Engineer: The target is Sporulation initiation factor Spo0A C-terminal domain-containing protein, from Eubacteriales: MKPAVLHVLILSGSAESHHIIRFVGIRSTIRGFHFLLYALQLCLSDDTYLLSVYKSLYVDIDAQFGTSRDNVDHCIRTAISNCWYKGNRELLISITGYELKQKPANGEFIDILYNYLCQEG

The starting design is a 66-residue minibinder: MTREDFEEIYRKAKENPEQMAIDLSEAISRLIRNGDETVEFEGFTLTADEAANLLFFVSLLVFKKQ

Predicted complex (target, then binder):
């Protein structure tokens, strides 16, 4: 198996991740987390992506990973559900700085994490 | 893996999140390559979903240090 998965996470701050993520059969949760990391990378480079998630952000994720807007949306939703129902919800809440009362929508989750990453302290 | 175990690994990751991300990515690669349901990591047994979730949070630490 592919040192490529390791490369994707190290290179999430770069433009080379798309050929690494093309591995067929990778679970929706794993793909969703990779889509989320790339989405955050895009937003950190240009925050106008947050204004047009379906029009700009998903389109560029589609192009990068050779997939579809619906698949990106689905996989991100699956990854968020994993964090919410099966992951460490208390850690997620501590990162956001406030208690989430319900599972966030994809755009909301990306926006929350983007703001977290922009807080340098 | 328990919530406390997750938090212990996450706490360790704060010291060198890039190396932890590399190690987790390799563990996930081994899990995928071998077709296994779980992988051993840092003395814990992780499912694919657990490892991916952990790697996501560790990757956020990497992004924050950049």
């Amino acid at each position: 198996m592919k040192p490529a998965v390791l490369h994707v996470l190290i290179l999430s701050g770069s433009a080379e991740s798309h050929h690494i993520i093309r591995f067929v059969g990778i679970r929706s949760t794993i793909r969703g987390f990779h889509f989320l990391l790339y989405a955050l990378q895009l937003c950190l480079s240009d925050d106008t992506y947050l204004l047009s998630v379906y029009k700009s952000l998903y389109v560029d994720i589609d192009a990068q990973f050779g997939t579809s807007r619906d698949n990106v949306d689905h996989c991100i939703r699956t990854a968020i559900s994993n964090c919410w129902y099966k992951g460490n919800r208390e850690l997620l809440i501590s990162i956001t700085g406030y208690e989430l009362k319900q599972k966030p929508a994809n755009g909301e989750f990306i926006d929350i994490l983007y703001n977290y990453l922009c807080q340098e302290g | 893996m328990t919530r406390e175990d997750f938090e212990e690994i996450y706490r360790k990751a704060k010291e060198n999140p890039e190396q932890m991300a590399i190690d987790l990515s390799e563990a996930i690669s081994r899990l995928i390559r071998n077709g296994d349901e779980t992988v051993e990591f840092e003395g814990f047994t992780l499912t694919a979903d657990e490892a991916a979730n952990l790697l996501f949070f560790v990757s956020l630490l990497v992004f924050k240090k950049q």

How does it sit?

Analyst: Mostly on its third helix, where F56, F57, L60 and F63 cover a hydrophobic target surface including F33, L37, L91, L113 and L117. Helix 1 lies against target N88, E90 and L91, and helix 2 against I30. All structures and outcomes here are computed, with no experimental confirmation.

Engineer: Binder loop residue E37 has no stable contact. What happens to affinity with E37->A?

Analyst: Predicted affinity holds about steady, so the starting design remains the incumbent. The binder shifts, and alanine only grazes target R22.

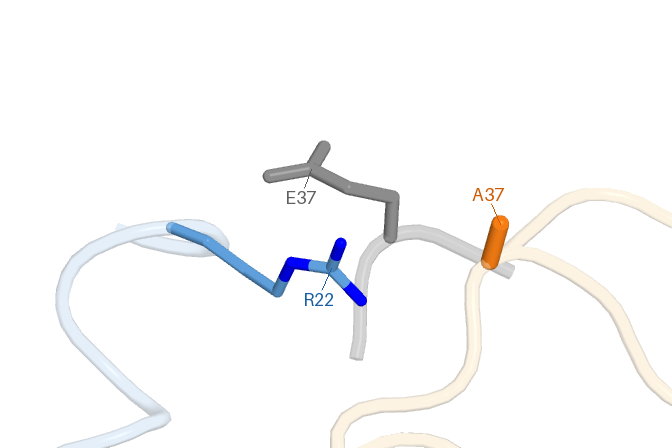
E37->A beside target R22, with the old side chain gray, the new one orange and target residues blue. Each close-up shows one of several predicted models, with close polar atoms joined by dashes; the text counts only contacts that most of the models share.

Engineer: In helix 3, F63 rests against target L37, L40 and L117. What does F63->H do to affinity?

Analyst: Reduces it, in the prediction. Histidine just brushes target L44 and L117, its polar ring probably suiting these leucines poorly.

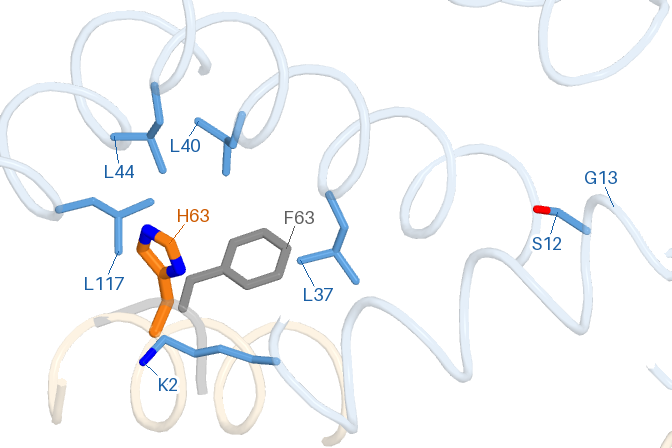
F63->H with target L37, L40, L44 and L117.

Engineer: If that position takes F63->P instead, which way would binding move?

Analyst: Sharply downward, by prediction. No reliable pose emerges, plausibly because proline disrupts the main binding helix.

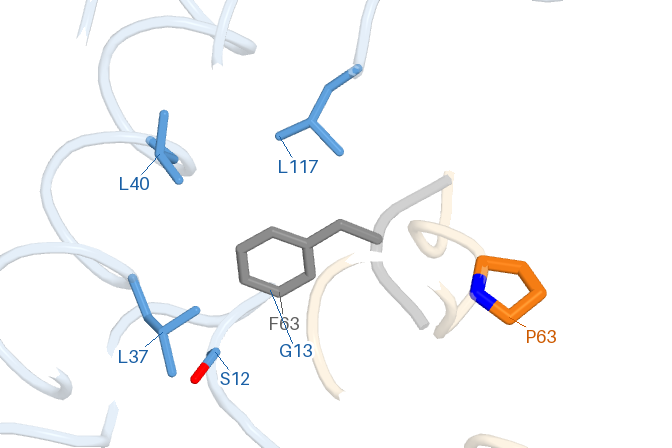
F63->P laid onto the earlier pose, near target L37, L40 and L117.

Engineer: Helix 1's E7 hydrogen-bonds to target N88, and helix 3's F57 contacts target C83, L91, L92 and I95. Does E7->N + F57->A bind less well than the incumbent?

Analyst: Yes, less well as modelled. The binder moves, N7 loses the bond, and A57 keeps only L91. Lost hydrophobic burial is a likely cause, though neither mutation is isolated.

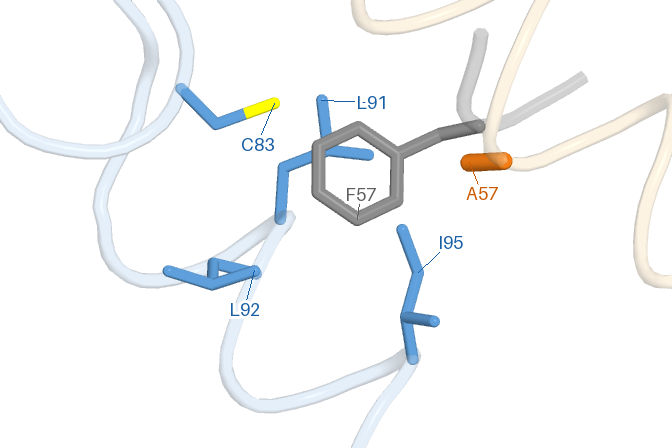
F57->A with target C83, L91, L92 and I95.

Engineer: N53, in helix 3, touches target F33 and hydrogen-bonds to N82. What happens with N53->D?

Analyst: Predicted affinity falls. In a shifted pose, aspartate keeps that bond and trades target F33 for C83, G87 and the N88 backbone. Partly burying a charge may outweigh those gains.

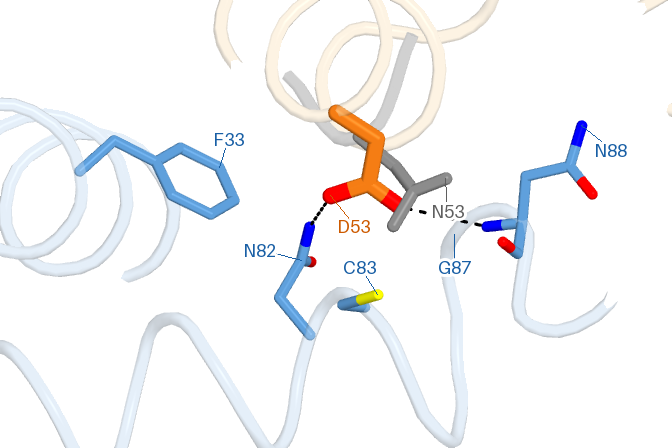
N53->D with target F33, N82, C83, G87 and N88.

Engineer: Helix 1's F6 lies against target N88 and L91, while helix 2's E26 has no regular partner. What does F6->L + E26->N do to affinity?

Analyst: Leaves it about the same, as computed. L6 keeps only N88, and N26 stays free. The binder resettles with its L31 on target F23, perhaps compensating.

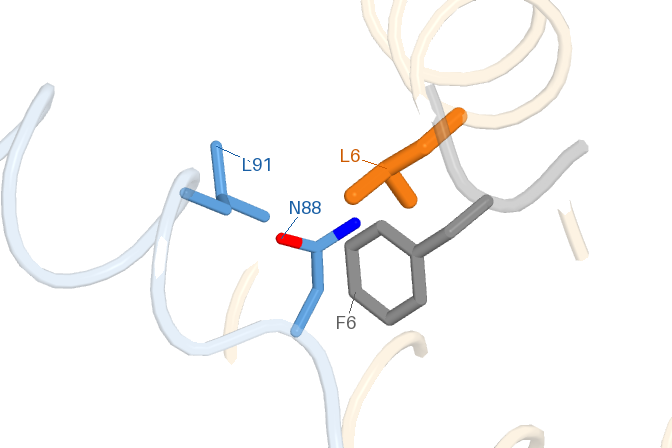
F6->L with target N88 and L91.

Engineer: Helix 3's D49 salt-bridges target R27 and hydrogen-bonds to T29, and binder F63 still covers its leucines. Where would D49->N + F63->S move binding?

Analyst: Probably nowhere; the prediction stays flat. N49 moves to target I26, N82 and K86, while S63 skims L117. New hydrogen bonds to target Y116 and R22 may offset the lost ring.

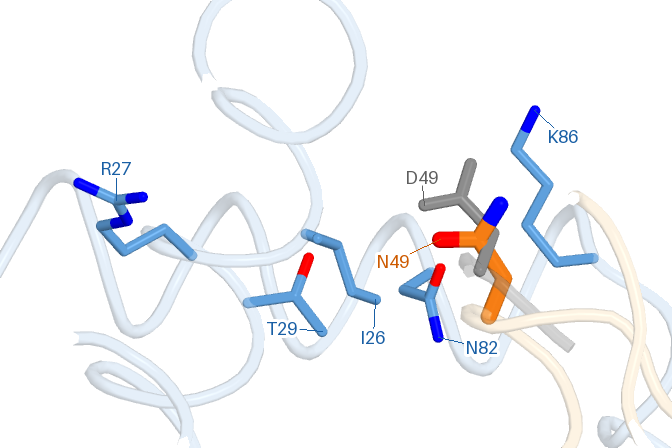
D49->N with target I26, R27, T29, N82 and K86.

Engineer: Helix 3's F56 nestles among target F33, L36, L37, F109 and L113, whereas binder E26 is unengaged. Does E26->Y + F56->I bind less well?

Analyst: Yes, far less well in the prediction. I56 reaches only F33 and L37, and Y26 finds no partner. Isoleucine probably underfills the pocket, although the tyrosine could contribute to the loss.

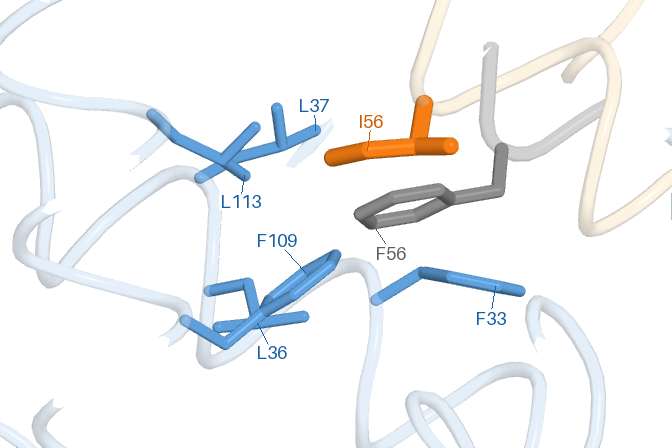
F56->I with target F33, L36, L37, F109 and L113.

Engineer: Helix 2's I32 contacts target I30, and helix 3's S59 contacts target L37. What happens with I32->M + S59->Q?

Analyst: Predicted affinity rises, making this the incumbent. M32 lies on target F23 and R27, and Q59 keeps L37. With the pose shifted, binder Y10 hydrogen-bonds to target Y116, binder L31 meets F23, and binder E37 salt-bridges R22. Flexible methionine may suit this seating, but the credit belongs to the pair.

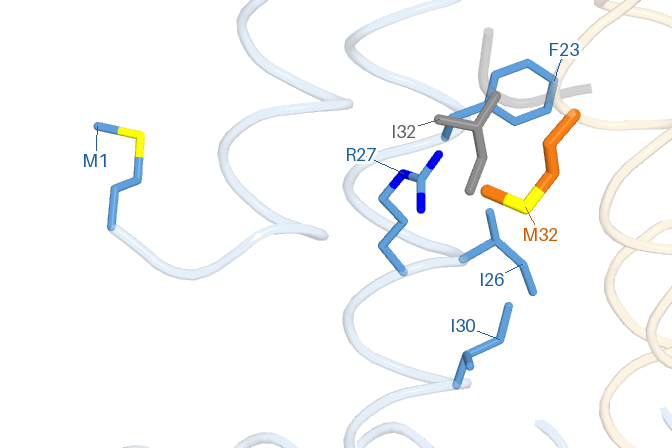
I32->M with target F23, I26, R27 and I30.

Engineer: In helix 1, R3 now touches target E90, and F6 touches target N88. What does R3->D + F6->M do to affinity?

Analyst: Reduces it greatly, as modelled, leaving no dependable pose. Aspartate may repel E90, and losing the aromatic ring could compound that.

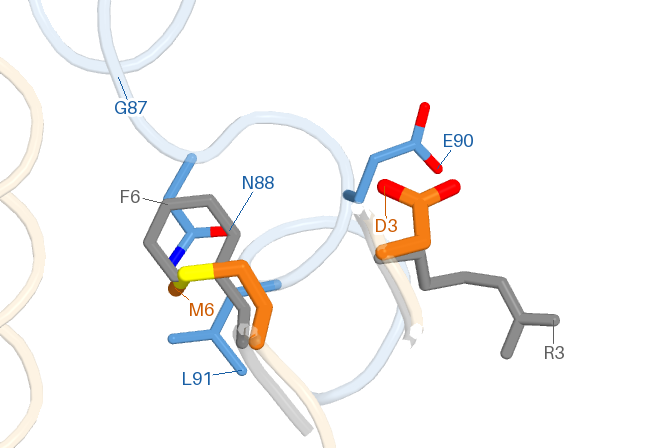
R3->D + F6->M laid onto the earlier pose, near target N88, E90 and L91.

Engineer: Binder E7 now lacks a steady contact, and helix 3's L61 grazes target Y116. Which way would E7->I + L61->Y move binding?

Analyst: Steeply downward, by prediction. The placement becomes uncertain, and the sparse earlier contacts don't explain why.

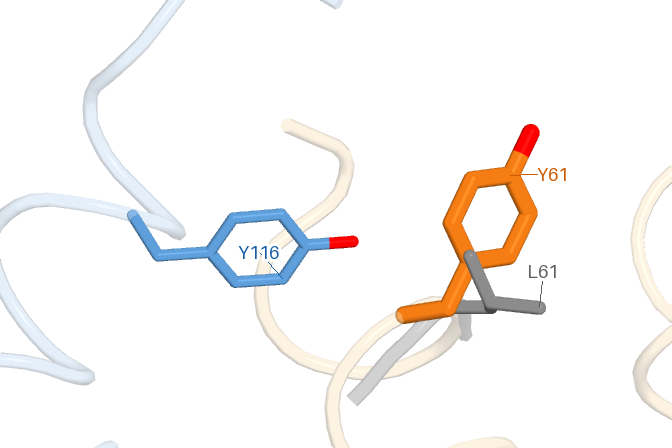
L61->Y laid onto the earlier pose, beside target Y116.

Engineer: Binder F63 now contacts target L37, Q41 and L117. Does F63->I bind less well?

Analyst: No, it is predicted to bind better and becomes the incumbent. Isoleucine holds Q41 and L117. With no added contacts to explain the gain, one inference is that a compact hydrophobic side chain fits better than a ring.

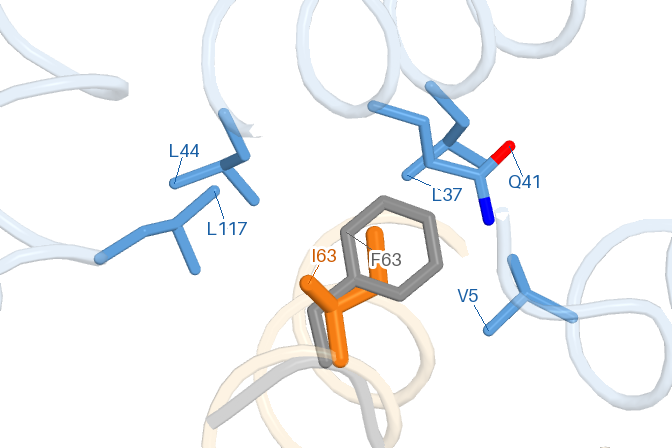
F63->I with the old binder laid onto the new pose, near target L37, Q41 and L117.

Engineer: Helix 3's K64 leans on target Y116 and L117 and hydrogen-bonds to the backbone of Y116 and Q119. The binder's terminal Q66 is free. What happens with K64->M + Q66->M?

Analyst: Predicted affinity falls. M64 retains the packing and adds target E120, while M66 brushes target M1 and K2. Methionine cannot donate lysine's hydrogen bonds, which may explain the pair's loss.

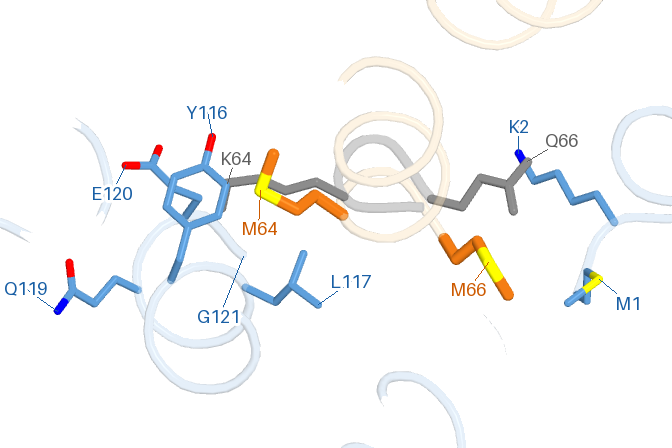
K64->M + Q66->M with target M1, K2, Y116, L117, Q119 and E120.

Engineer: Helix 2's R33 has no lasting contact, and helix 3's E50 skims target K86. What does R33->S + E50->Q do to affinity?

Analyst: Reduces it, as computed. Neither new residue engages, but the binder shifts, losing L31's contact with target F23 and D49's bond to target N82. The effect seems indirect.

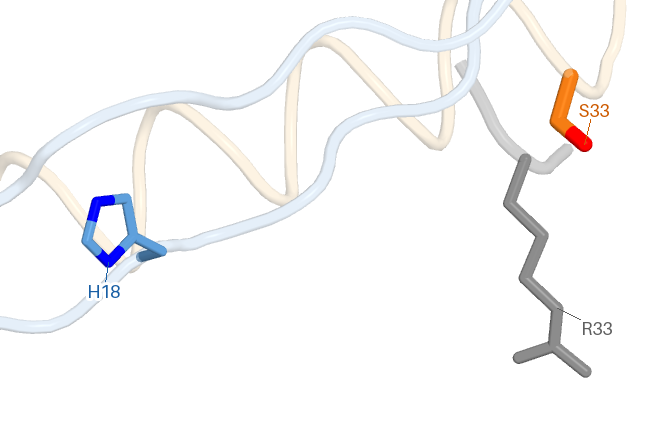
R33->S with target H18.

Engineer: Helix 2's S29 also lacks a partner. If the incumbent acquires S29->V + E50->D, where would binding go?

Analyst: Downward, the prediction says. Neither residue makes steady contact. The binder again slips off target F23, and its Y10 leaves target I95 and Y116, possibly accounting for the drop.

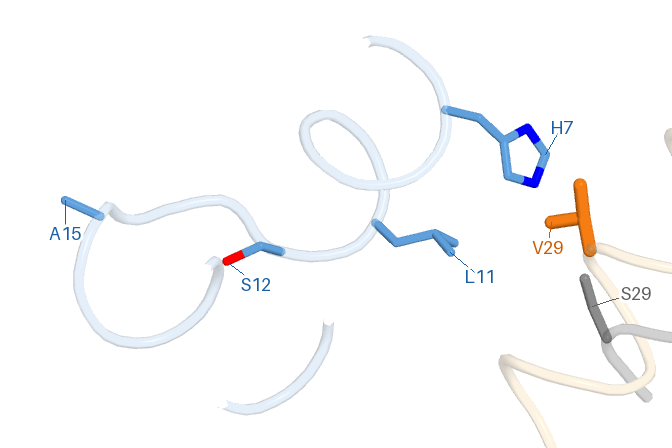
S29->V with target H7, L11, S12 and A15.

Engineer: Binder E37 is unengaged again, and E50 still skims target K86. Does E37->A + E50->H bind less well?

Analyst: No, it binds better as modelled and becomes the incumbent. A37 sits against target R22, H50 grazes target K86 and N88, and binder D49 and N53 gain packing against N82 and F33 respectively. E37->A alone is neutral in the starting design, so the gain may need histidine or the intervening mutations.

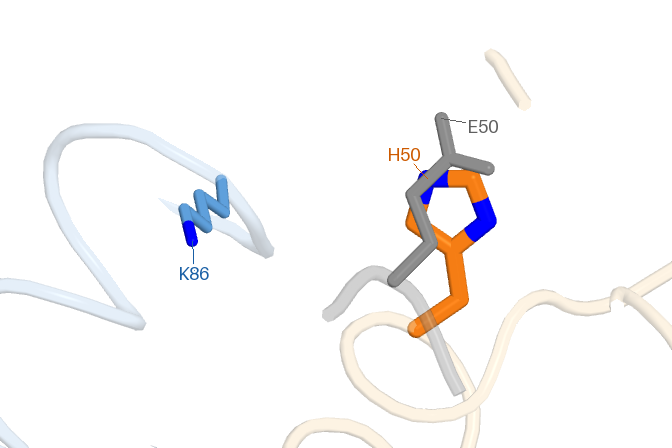
E50->H with target K86.

Engineer: In helix 3, Q59 touches target L37, and V62 has no regular partner. What happens with Q59->Y + V62->S?

Analyst: Predicted affinity falls, although tyrosine keeps L37 and adds target V5, H7 and L9. The contacts don't explain it; serine might weaken the helix.

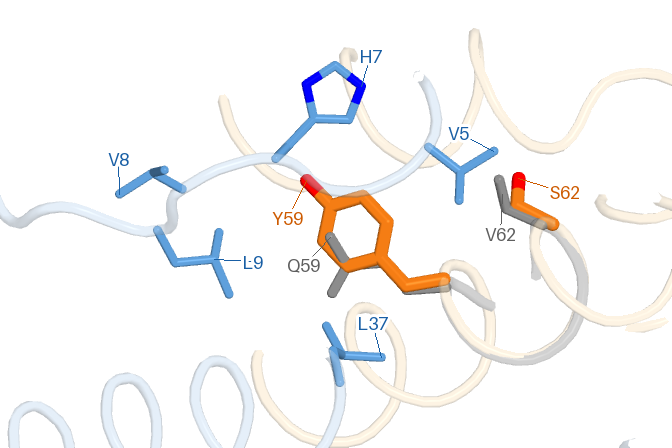
Q59->Y + V62->S with target V5, H7, L9 and L37.

Engineer: Which design is best overall?

Analyst: The one carrying I32->M + E37->A + E50->H + S59->Q + F63->I: MTREDFEEIYRKAKENPEQMAIDLSEAISRLMRNGDATVEFEGFTLTADHAANLLFFVQLLVIKKQ

It is predicted to bind far better than the start, with a confidently modelled interface.

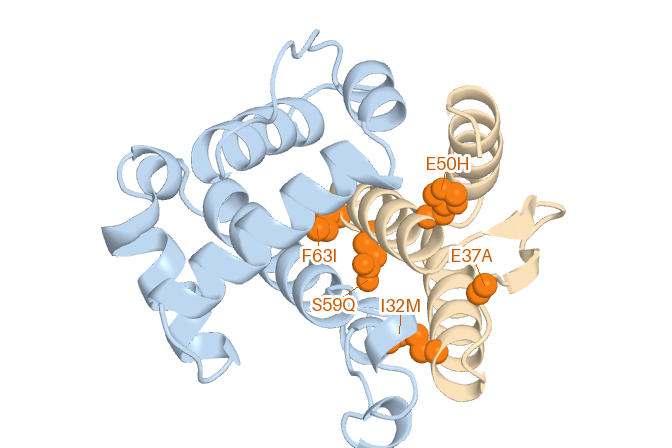
The final complex, with the target pale blue, the binder pale orange and changed side chains as orange spheres.

Engineer: What does this target want from a binder?

Analyst: The predictions favor a hydrophobic face on helix 3: large aromatics at 56, by target F33 and F109, and at 57, by target L91 and I95, then leucine at 60 and isoleucine at 63 over target L37 and L117. Around that face, they favor neutral asparagine at 53 for target N82, and lysine at 64 for the backbone of target Y116 and Q119.

The preferred seating puts binder L31 and M32 on target F23, A37 on target R22, and Y10 on target Y116. M32 with Q59, and A37 with H50, are supported only as pairs.

The predictions disfavor proline or histidine at 63 and aspartate at 53. On paired evidence, they also discourage shrinking 56 or 57, putting an acid at 3 near target E90, and adding tyrosine at 59 or 61.